User: Which surface of rubrerythrin, from Eubacteriales, does this 80-residue minibinder cover?

Target: MHLTMNDVLDVAIKSEESSYHFYKDMAVKAQNSETKKVLEKLAQDEKDHLEYLLWLKSGEPINDEVYFDGFEEAGELKPEMTPKEVLTIAIQREDAAAKMYSQMADIFKGQPEKKFIFERMAREEGHHGQAVTQMMDQF

Starting binder: GDEEERQILKVLISFSISMAALDENVSPSKVRELRRQFRSLVNDPDSTNEELEALLREVMRVLDAARRRRVARMARPLRR

Computed backbone of the complex, before any changes:
Amino acid sequence: MHLTMNDVLDVAIKSEESSYHFYKDMAVKAQNSETKKVLEKLAQDEKDHLEYLLWLKSGEPINDEVYFDGFEEAGELKPEMTPKEVLTIAIQREDAAAKMYSQMADIFKGQPEKKFIFERMAREEGHHGQAVTQMMDQF
Amino acid sequence: GDEEERQILKVLISFSISMAALDENVSPSKVRELRRQFRSLVNDPDSTNEELEALLREVMRVLDAARRRRVARMARPLRR
């Protein structure tokens, strides 16, 4: 049994799908319009990441019903969580993803195409973490 | 090689357990169980990549079940 790039992509794909739904749910619940717009942009960025990873895996367009348009998945948030608690979880998710992608880039340092993919993903998740951190500082 | 695959598996398992720990639909006791299994395999000099992959698949099943529970809840609030 050998791990393939597809196995790494499968884990990344599920993470991006989860993040998309998490940010989408946060955006629906946001009361501040500026906060809502930032969260919607983050959700769209995660959707773009998901589409890219799925394309890398199979070369086929995603089925929106499976990932976006089935029964609408709102992220699992406790009703009583404060905005800071929600954003803290988002930062933790982004940090975990950035770390995972960085570790993969290091593992694949002898394979430039794979290394490039993971370095790019690590940078983008890092920017998401910074955006969420700035949002939290405003509360 | 075999060592590269082992390192990839460790990274993926560690990450997936971290995601499970942050998921409200995954119990803390399940997270603790997954962490114990991970430590046991990592610390066992005789553990195989097949065993690590089986653990990864288990964690992915846990995350997938948590996602399905979220979908089912969203579909049911209109019935209650």

Advisor: It covers a mostly helical face, where the target's Val11, Met100, Met104 and Ile107 form a nonpolar patch flanked by Lys14 and Arg93. The binder's first helix lies along this patch, and its third helix extends to a target loop around Glu73. All structures and changes in binding described here are predictions, not measurements.

User: What does Glu53Asn do to the binder?

Advisor: Glu53, in the third helix, touches target Met1 and sits near the like charge of target Asp7. The mutant ranks far worse than the parent sequence, meaning the best design so far. It has no reliable placement on the target. Removing a repulsion might be expected to help, so the contacts offer little explanation.

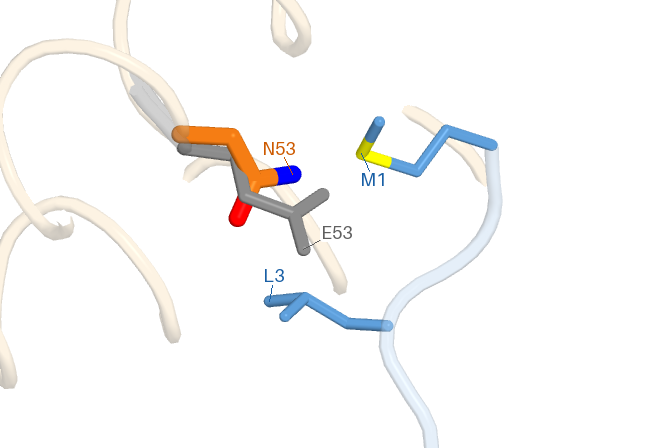
Glu53Asn is overlaid on the parent pose near target Met1 and Leu3, with the old side chain gray, the new one orange and target residues blue. Here and below, any dashes link polar atoms that lie close in one sampled model; the discussion ignores those that don't recur across predictions.

User: And Arg73Ala?

Advisor: Arg73, further along that helix, forms a salt bridge with target Glu76. Alanine makes a much poorer predicted binder, with no dependable pose. Losing a positive charge beside an acidic loop may be responsible.

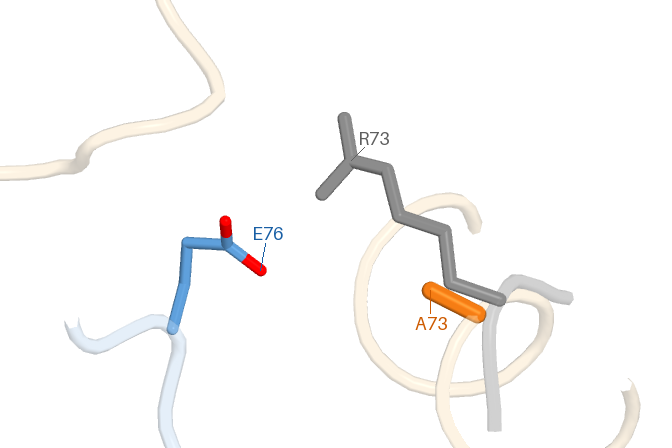
Arg73Ala is overlaid on the parent pose beside target Glu76.

User: What about Leu22Asp?

Advisor: Leu22, in the first helix, rests against target Gln92 and Arg93. By the model, this mutant is far less likely to bind. Its position is uncertain, but short, charged aspartate probably cannot cover the carbon stems of those side chains as leucine does.

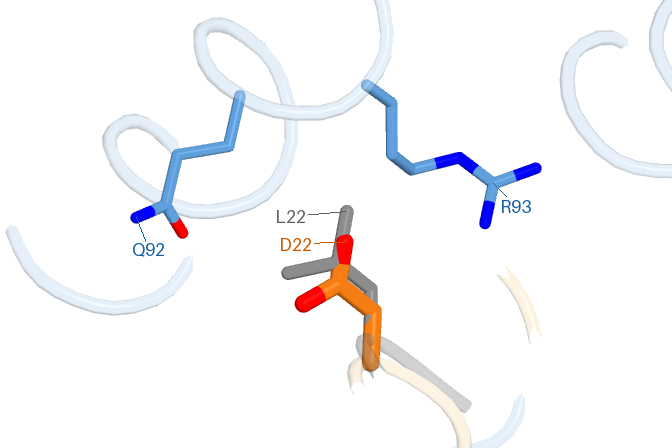
Leu22Asp is overlaid on the parent pose by target Gln92 and Arg93.

User: How does Gln7Trp fare?

Advisor: Gln7, also in the first helix, contacts target Ile107. The substitution ranks far worse and leaves the binding mode unresolved. Although tryptophan can suit a nonpolar neighbor, its rings may be too bulky here.

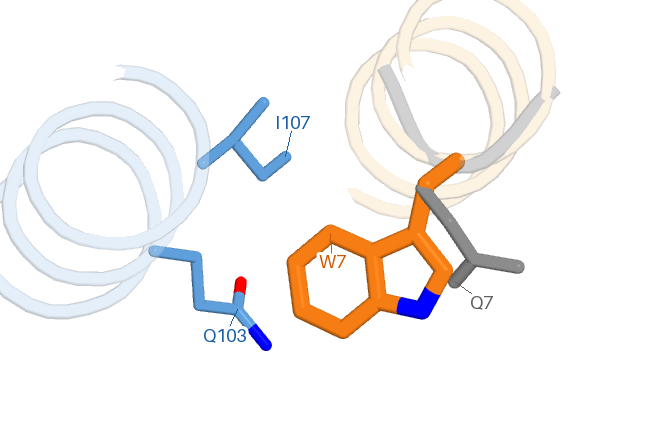
Gln7Trp appears on the parent pose with target Gln103 and Ile107.

User: What happens with Val71Glu?

Advisor: The binder's Val71, in the third helix, leans on target Phe71 and Glu73. The mutant is a far poorer predicted binder, without a trustworthy pose. Glutamate plausibly spoils a nonpolar contact while bringing two negative charges together.

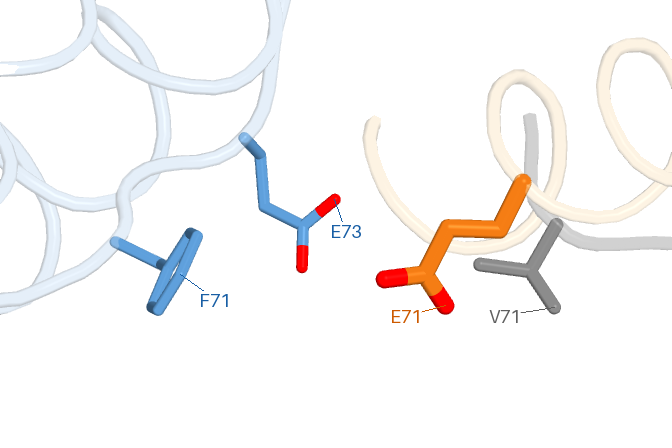
Val71Glu is shown with target Phe71 and Glu73.

User: And Val11Ser?

Advisor: The binder's Val11 sits in the first helix against target Met100, Gln103 and Met104. With serine, the design ranks far worse. No convincing complex emerges, suggesting that the methionines need a nonpolar partner.

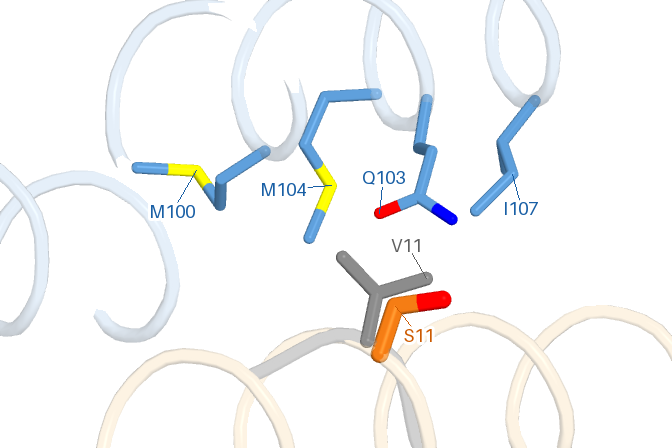
Val11Ser appears on the parent pose among target Met100, Gln103, Met104 and Ile107.

User: How about Leu22Glu?

Advisor: This again replaces the leucine lying on target Gln92 and Arg93. The model finds the mutant much less likely to bind and cannot place it reliably. Both acids fare badly despite the nearby arginine, so nonpolar packing seems to matter more than a possible charge pair.

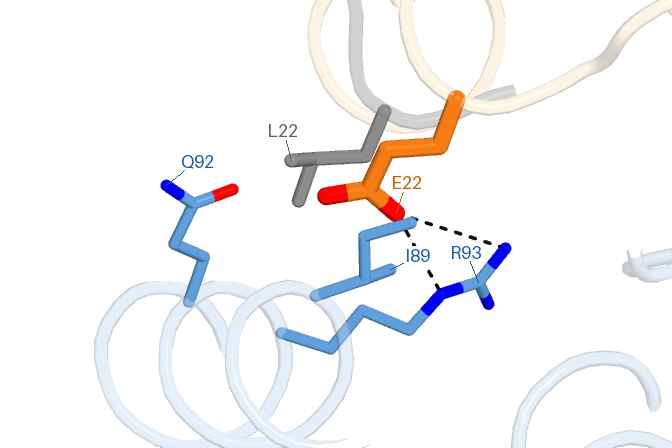
Leu22Glu is shown with target Ile89, Gln92 and Arg93.

User: What does Leu78Arg do?

Advisor: Leu78, in the binder's tail, has no consistent contact with the target. This mutant ranks better and becomes the parent sequence. Arginine finds no steady partner either, while binder Glu5 loses its hydrogen bond to the backbone of target Leu3, and binder Arg70 stops packing against target Glu76. The contacts do not explain the gain.

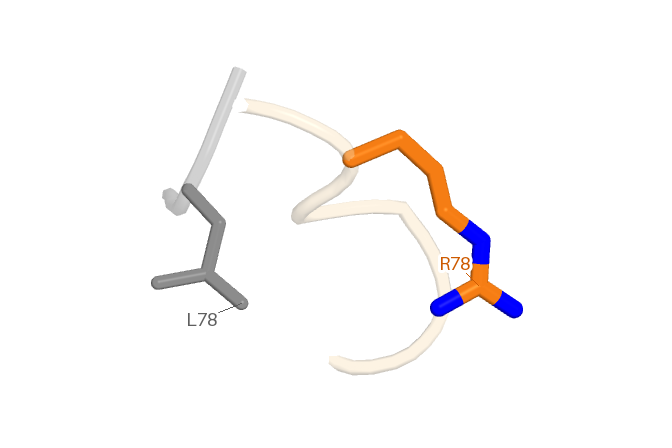
Leu78Arg is shown with the old binder laid onto the new pose and no target residue close enough to draw.

User: And Val11Glu?

Advisor: This replaces the valine nestled against target Met100, Gln103 and Met104. The result is a much poorer predicted binder than the new parent sequence. It adopts a different pose, where glutamate makes a salt bridge with target Lys99 and touches and hydrogen-bonds to Gln103. As with serine, the likely cost is lost nonpolar contact with the methionines.

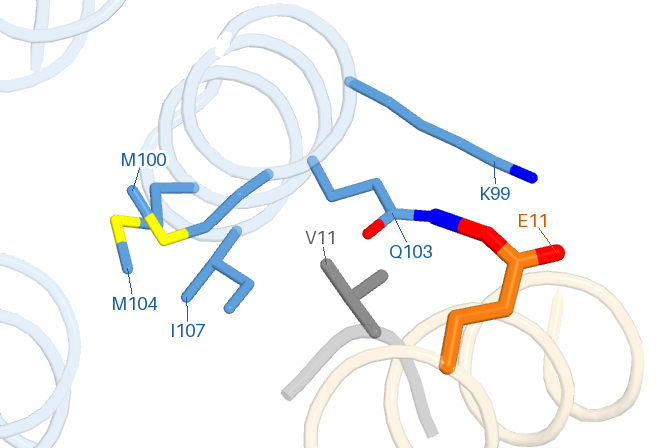
Val11Glu is shown among target Lys99, Met100, Gln103 and Met104.

User: What about Glu4Ala?

Advisor: In the current parent sequence, Glu4, early in the first helix, hydrogen-bonds to target Gln111. Alanine ranks far worse, with no well-defined docking. That polar contact may help hold the end of the helix in place.

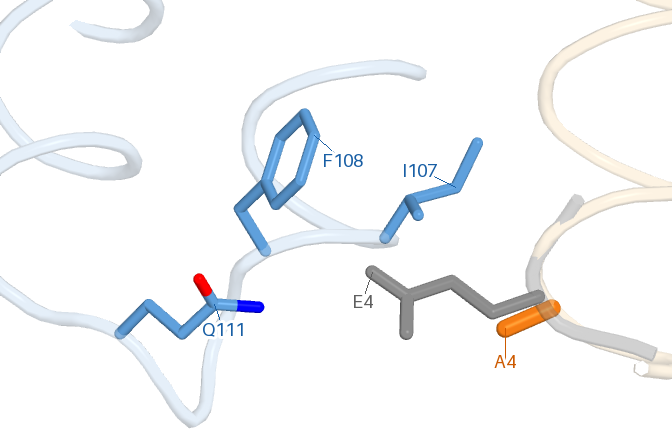
Glu4Ala is overlaid on the parent pose near target Ile107, Phe108 and Gln111.

User: How does Leu12Tyr fare?

Advisor: Leu12, midway along the first helix, fits against target Val11 and Met104. The mutant is far less likely to bind, by the model, and its placement is unclear. Tyrosine's ring and hydroxyl probably crowd a snug site.

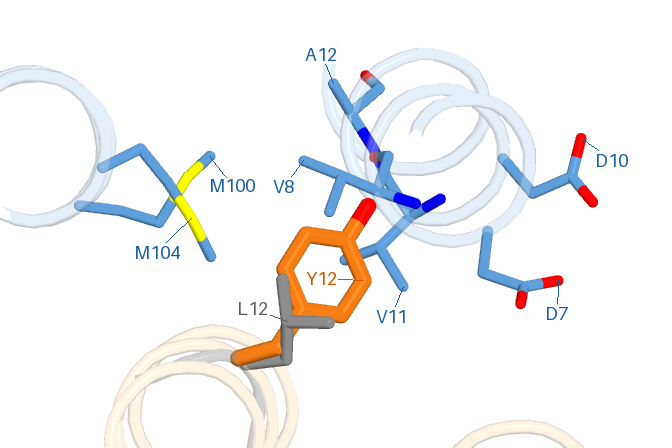
Leu12Tyr appears on the parent pose among target Asp7, Val8, Val11 and Met104.

User: And Ile8Asn?

Advisor: Ile8, a helical turn earlier, touches target Met104, Ile107 and Phe108. This substitution ranks far worse. Asparagine keeps only Ile107, the pose shifts, and binder Val11 loses target Met100 and Met104. New contacts, including a salt bridge from binder Glu4 to target Lys109, apparently cannot replace that hydrophobic anchor.

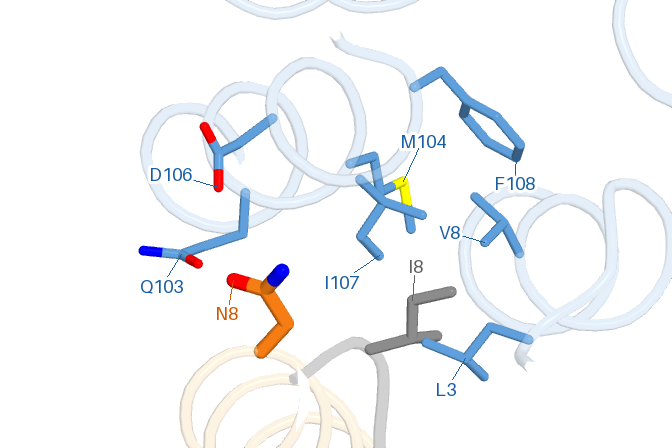
Ile8Asn is shown with target Met104, Ile107 and Phe108.

User: What happens with Asp64Tyr?

Advisor: Asp64, in the third helix, forms a salt bridge with target Lys14. Tyrosine gives a far poorer predicted binder. It only grazes the lysine, and the pose shifts, pairing binder Arg67 with target Glu17 and binder Met74 with target Ala74. The original charge pair seems worth more than these gains.

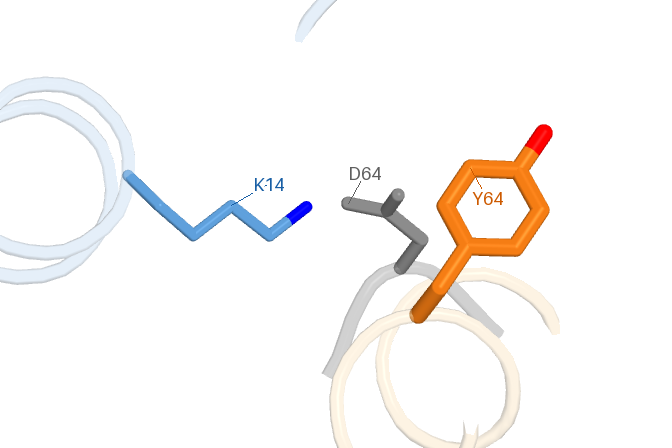
Asp64Tyr is shown beside target Lys14.

User: What about Leu12Phe?

Advisor: This swaps out the leucine contacting target Val11 and Met104. The mutant ranks far worse and lacks a credible pose. Since phenylalanine has no hydroxyl, aromatic bulk is the likelier problem for both it and tyrosine.

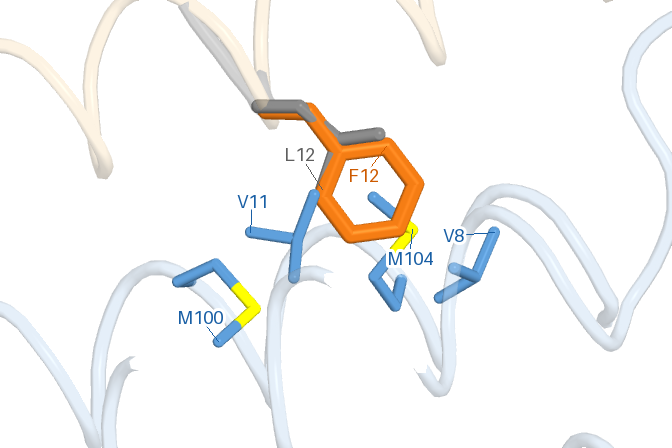
Leu12Phe appears on the parent pose among target Val8, Val11, Met100 and Met104.

User: And Leu9Asn?

Advisor: Leu9, in the first helix, meets target Leu3. With asparagine, the model rates the design much less likely to bind and settles on no clear arrangement. A polar amide presumably replaces the leucine pairing poorly.

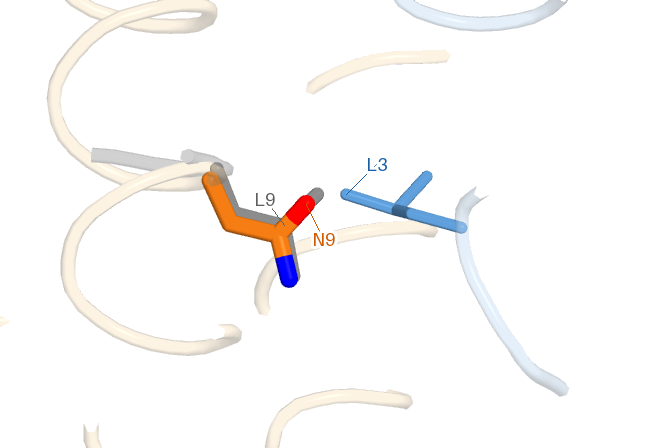
Leu9Asn is overlaid on the parent pose beside target Leu3.

User: What does Asn25Phe do?

Advisor: Asn25, in the loop after the first helix, makes no lasting target contact. The mutant is a better predicted binder, so the substitution joins Leu78Arg in the parent sequence. Phenylalanine has no steady contact either, but binder Arg70 now touches target Gly75, and binder Met74 touches target Ala74. The benefit may be indirect, and its cause is unclear.

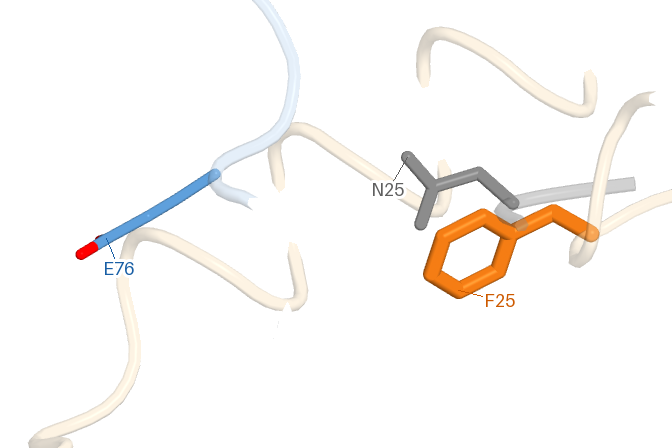
Asn25Phe is shown with target Glu76.

User: How about Ser16Leu?

Advisor: Ser16, in the first helix, just brushes target Val11. The mutant ranks about the same, and the parent sequence keeps serine. Leucine does pack against that valine, but binder Met60 loses contact with it, and binder Arg70 leaves target Gly75. The gain and losses may cancel.

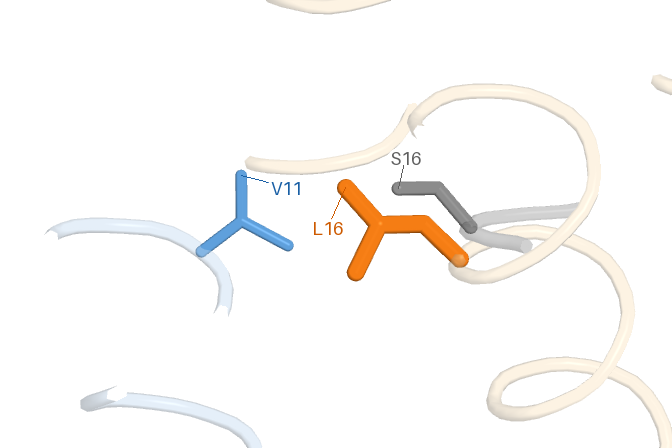
Ser16Leu is shown beside target Val11.

User: And Glu24Pro?

Advisor: Glu24, in the loop next to binder Phe25, lightly touches target Lys78. Proline ranks better and is carried forward. It lies against that lysine and hydrogen-bonds to it through the backbone. Binder Phe25 now reaches the lysine too, and binder Glu5 hydrogen-bonds to target Thr4, although binder Arg70 loses target Gly75. Proline may stiffen the loop in a shape that suits the target.

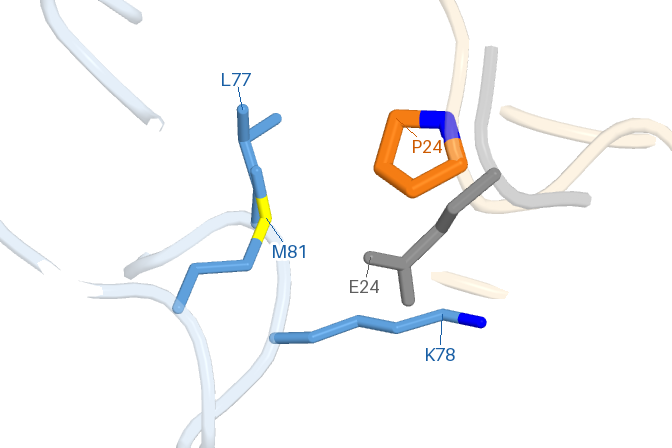
Glu24Pro is shown with target Leu77, Lys78 and Met81.

User: Which design is best overall?

Advisor: The one combining Glu24Pro, Asn25Phe and Leu78Arg ranks far better than the start, and its interface is confidently predicted.

Final binder: GDEEERQILKVLISFSISMAALDPFVSPSKVRELRRQFRSLVNDPDSTNEELEALLREVMRVLDAARRRRVARMARPRRR

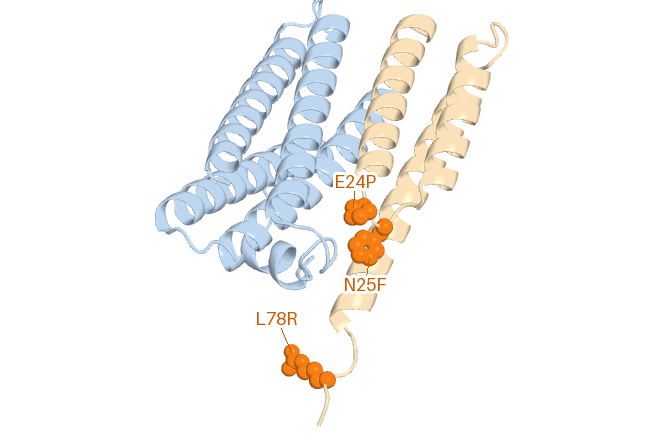
The final complex has the target in pale blue and the binder in pale orange, with Glu24Pro, Asn25Phe and Leu78Arg as orange spheres.

User: What does this target want from a binder?

Advisor: The predictions favor a nonpolar face on the first helix. Binder Ile8, Val11 and Leu12 supply aliphatic side chains around target Met104, Phe15 lies against target Ala96, Ala97 and Met100, and leucine suits binder positions 9 and 22. Around that core, they favor binder Asp64 opposite target Lys14, a loop with Pro24 and Phe25 beside target Lys78, and arginine at binder position 78.

They disfavor polar replacements at binder positions 8, 9 and 11, acids at 22 and 71, and aromatic rings at 7, 12 and 64. They also favor keeping binder Glu4, Glu53 and Arg73, so the charged residues at the rim should not be assumed dispensable.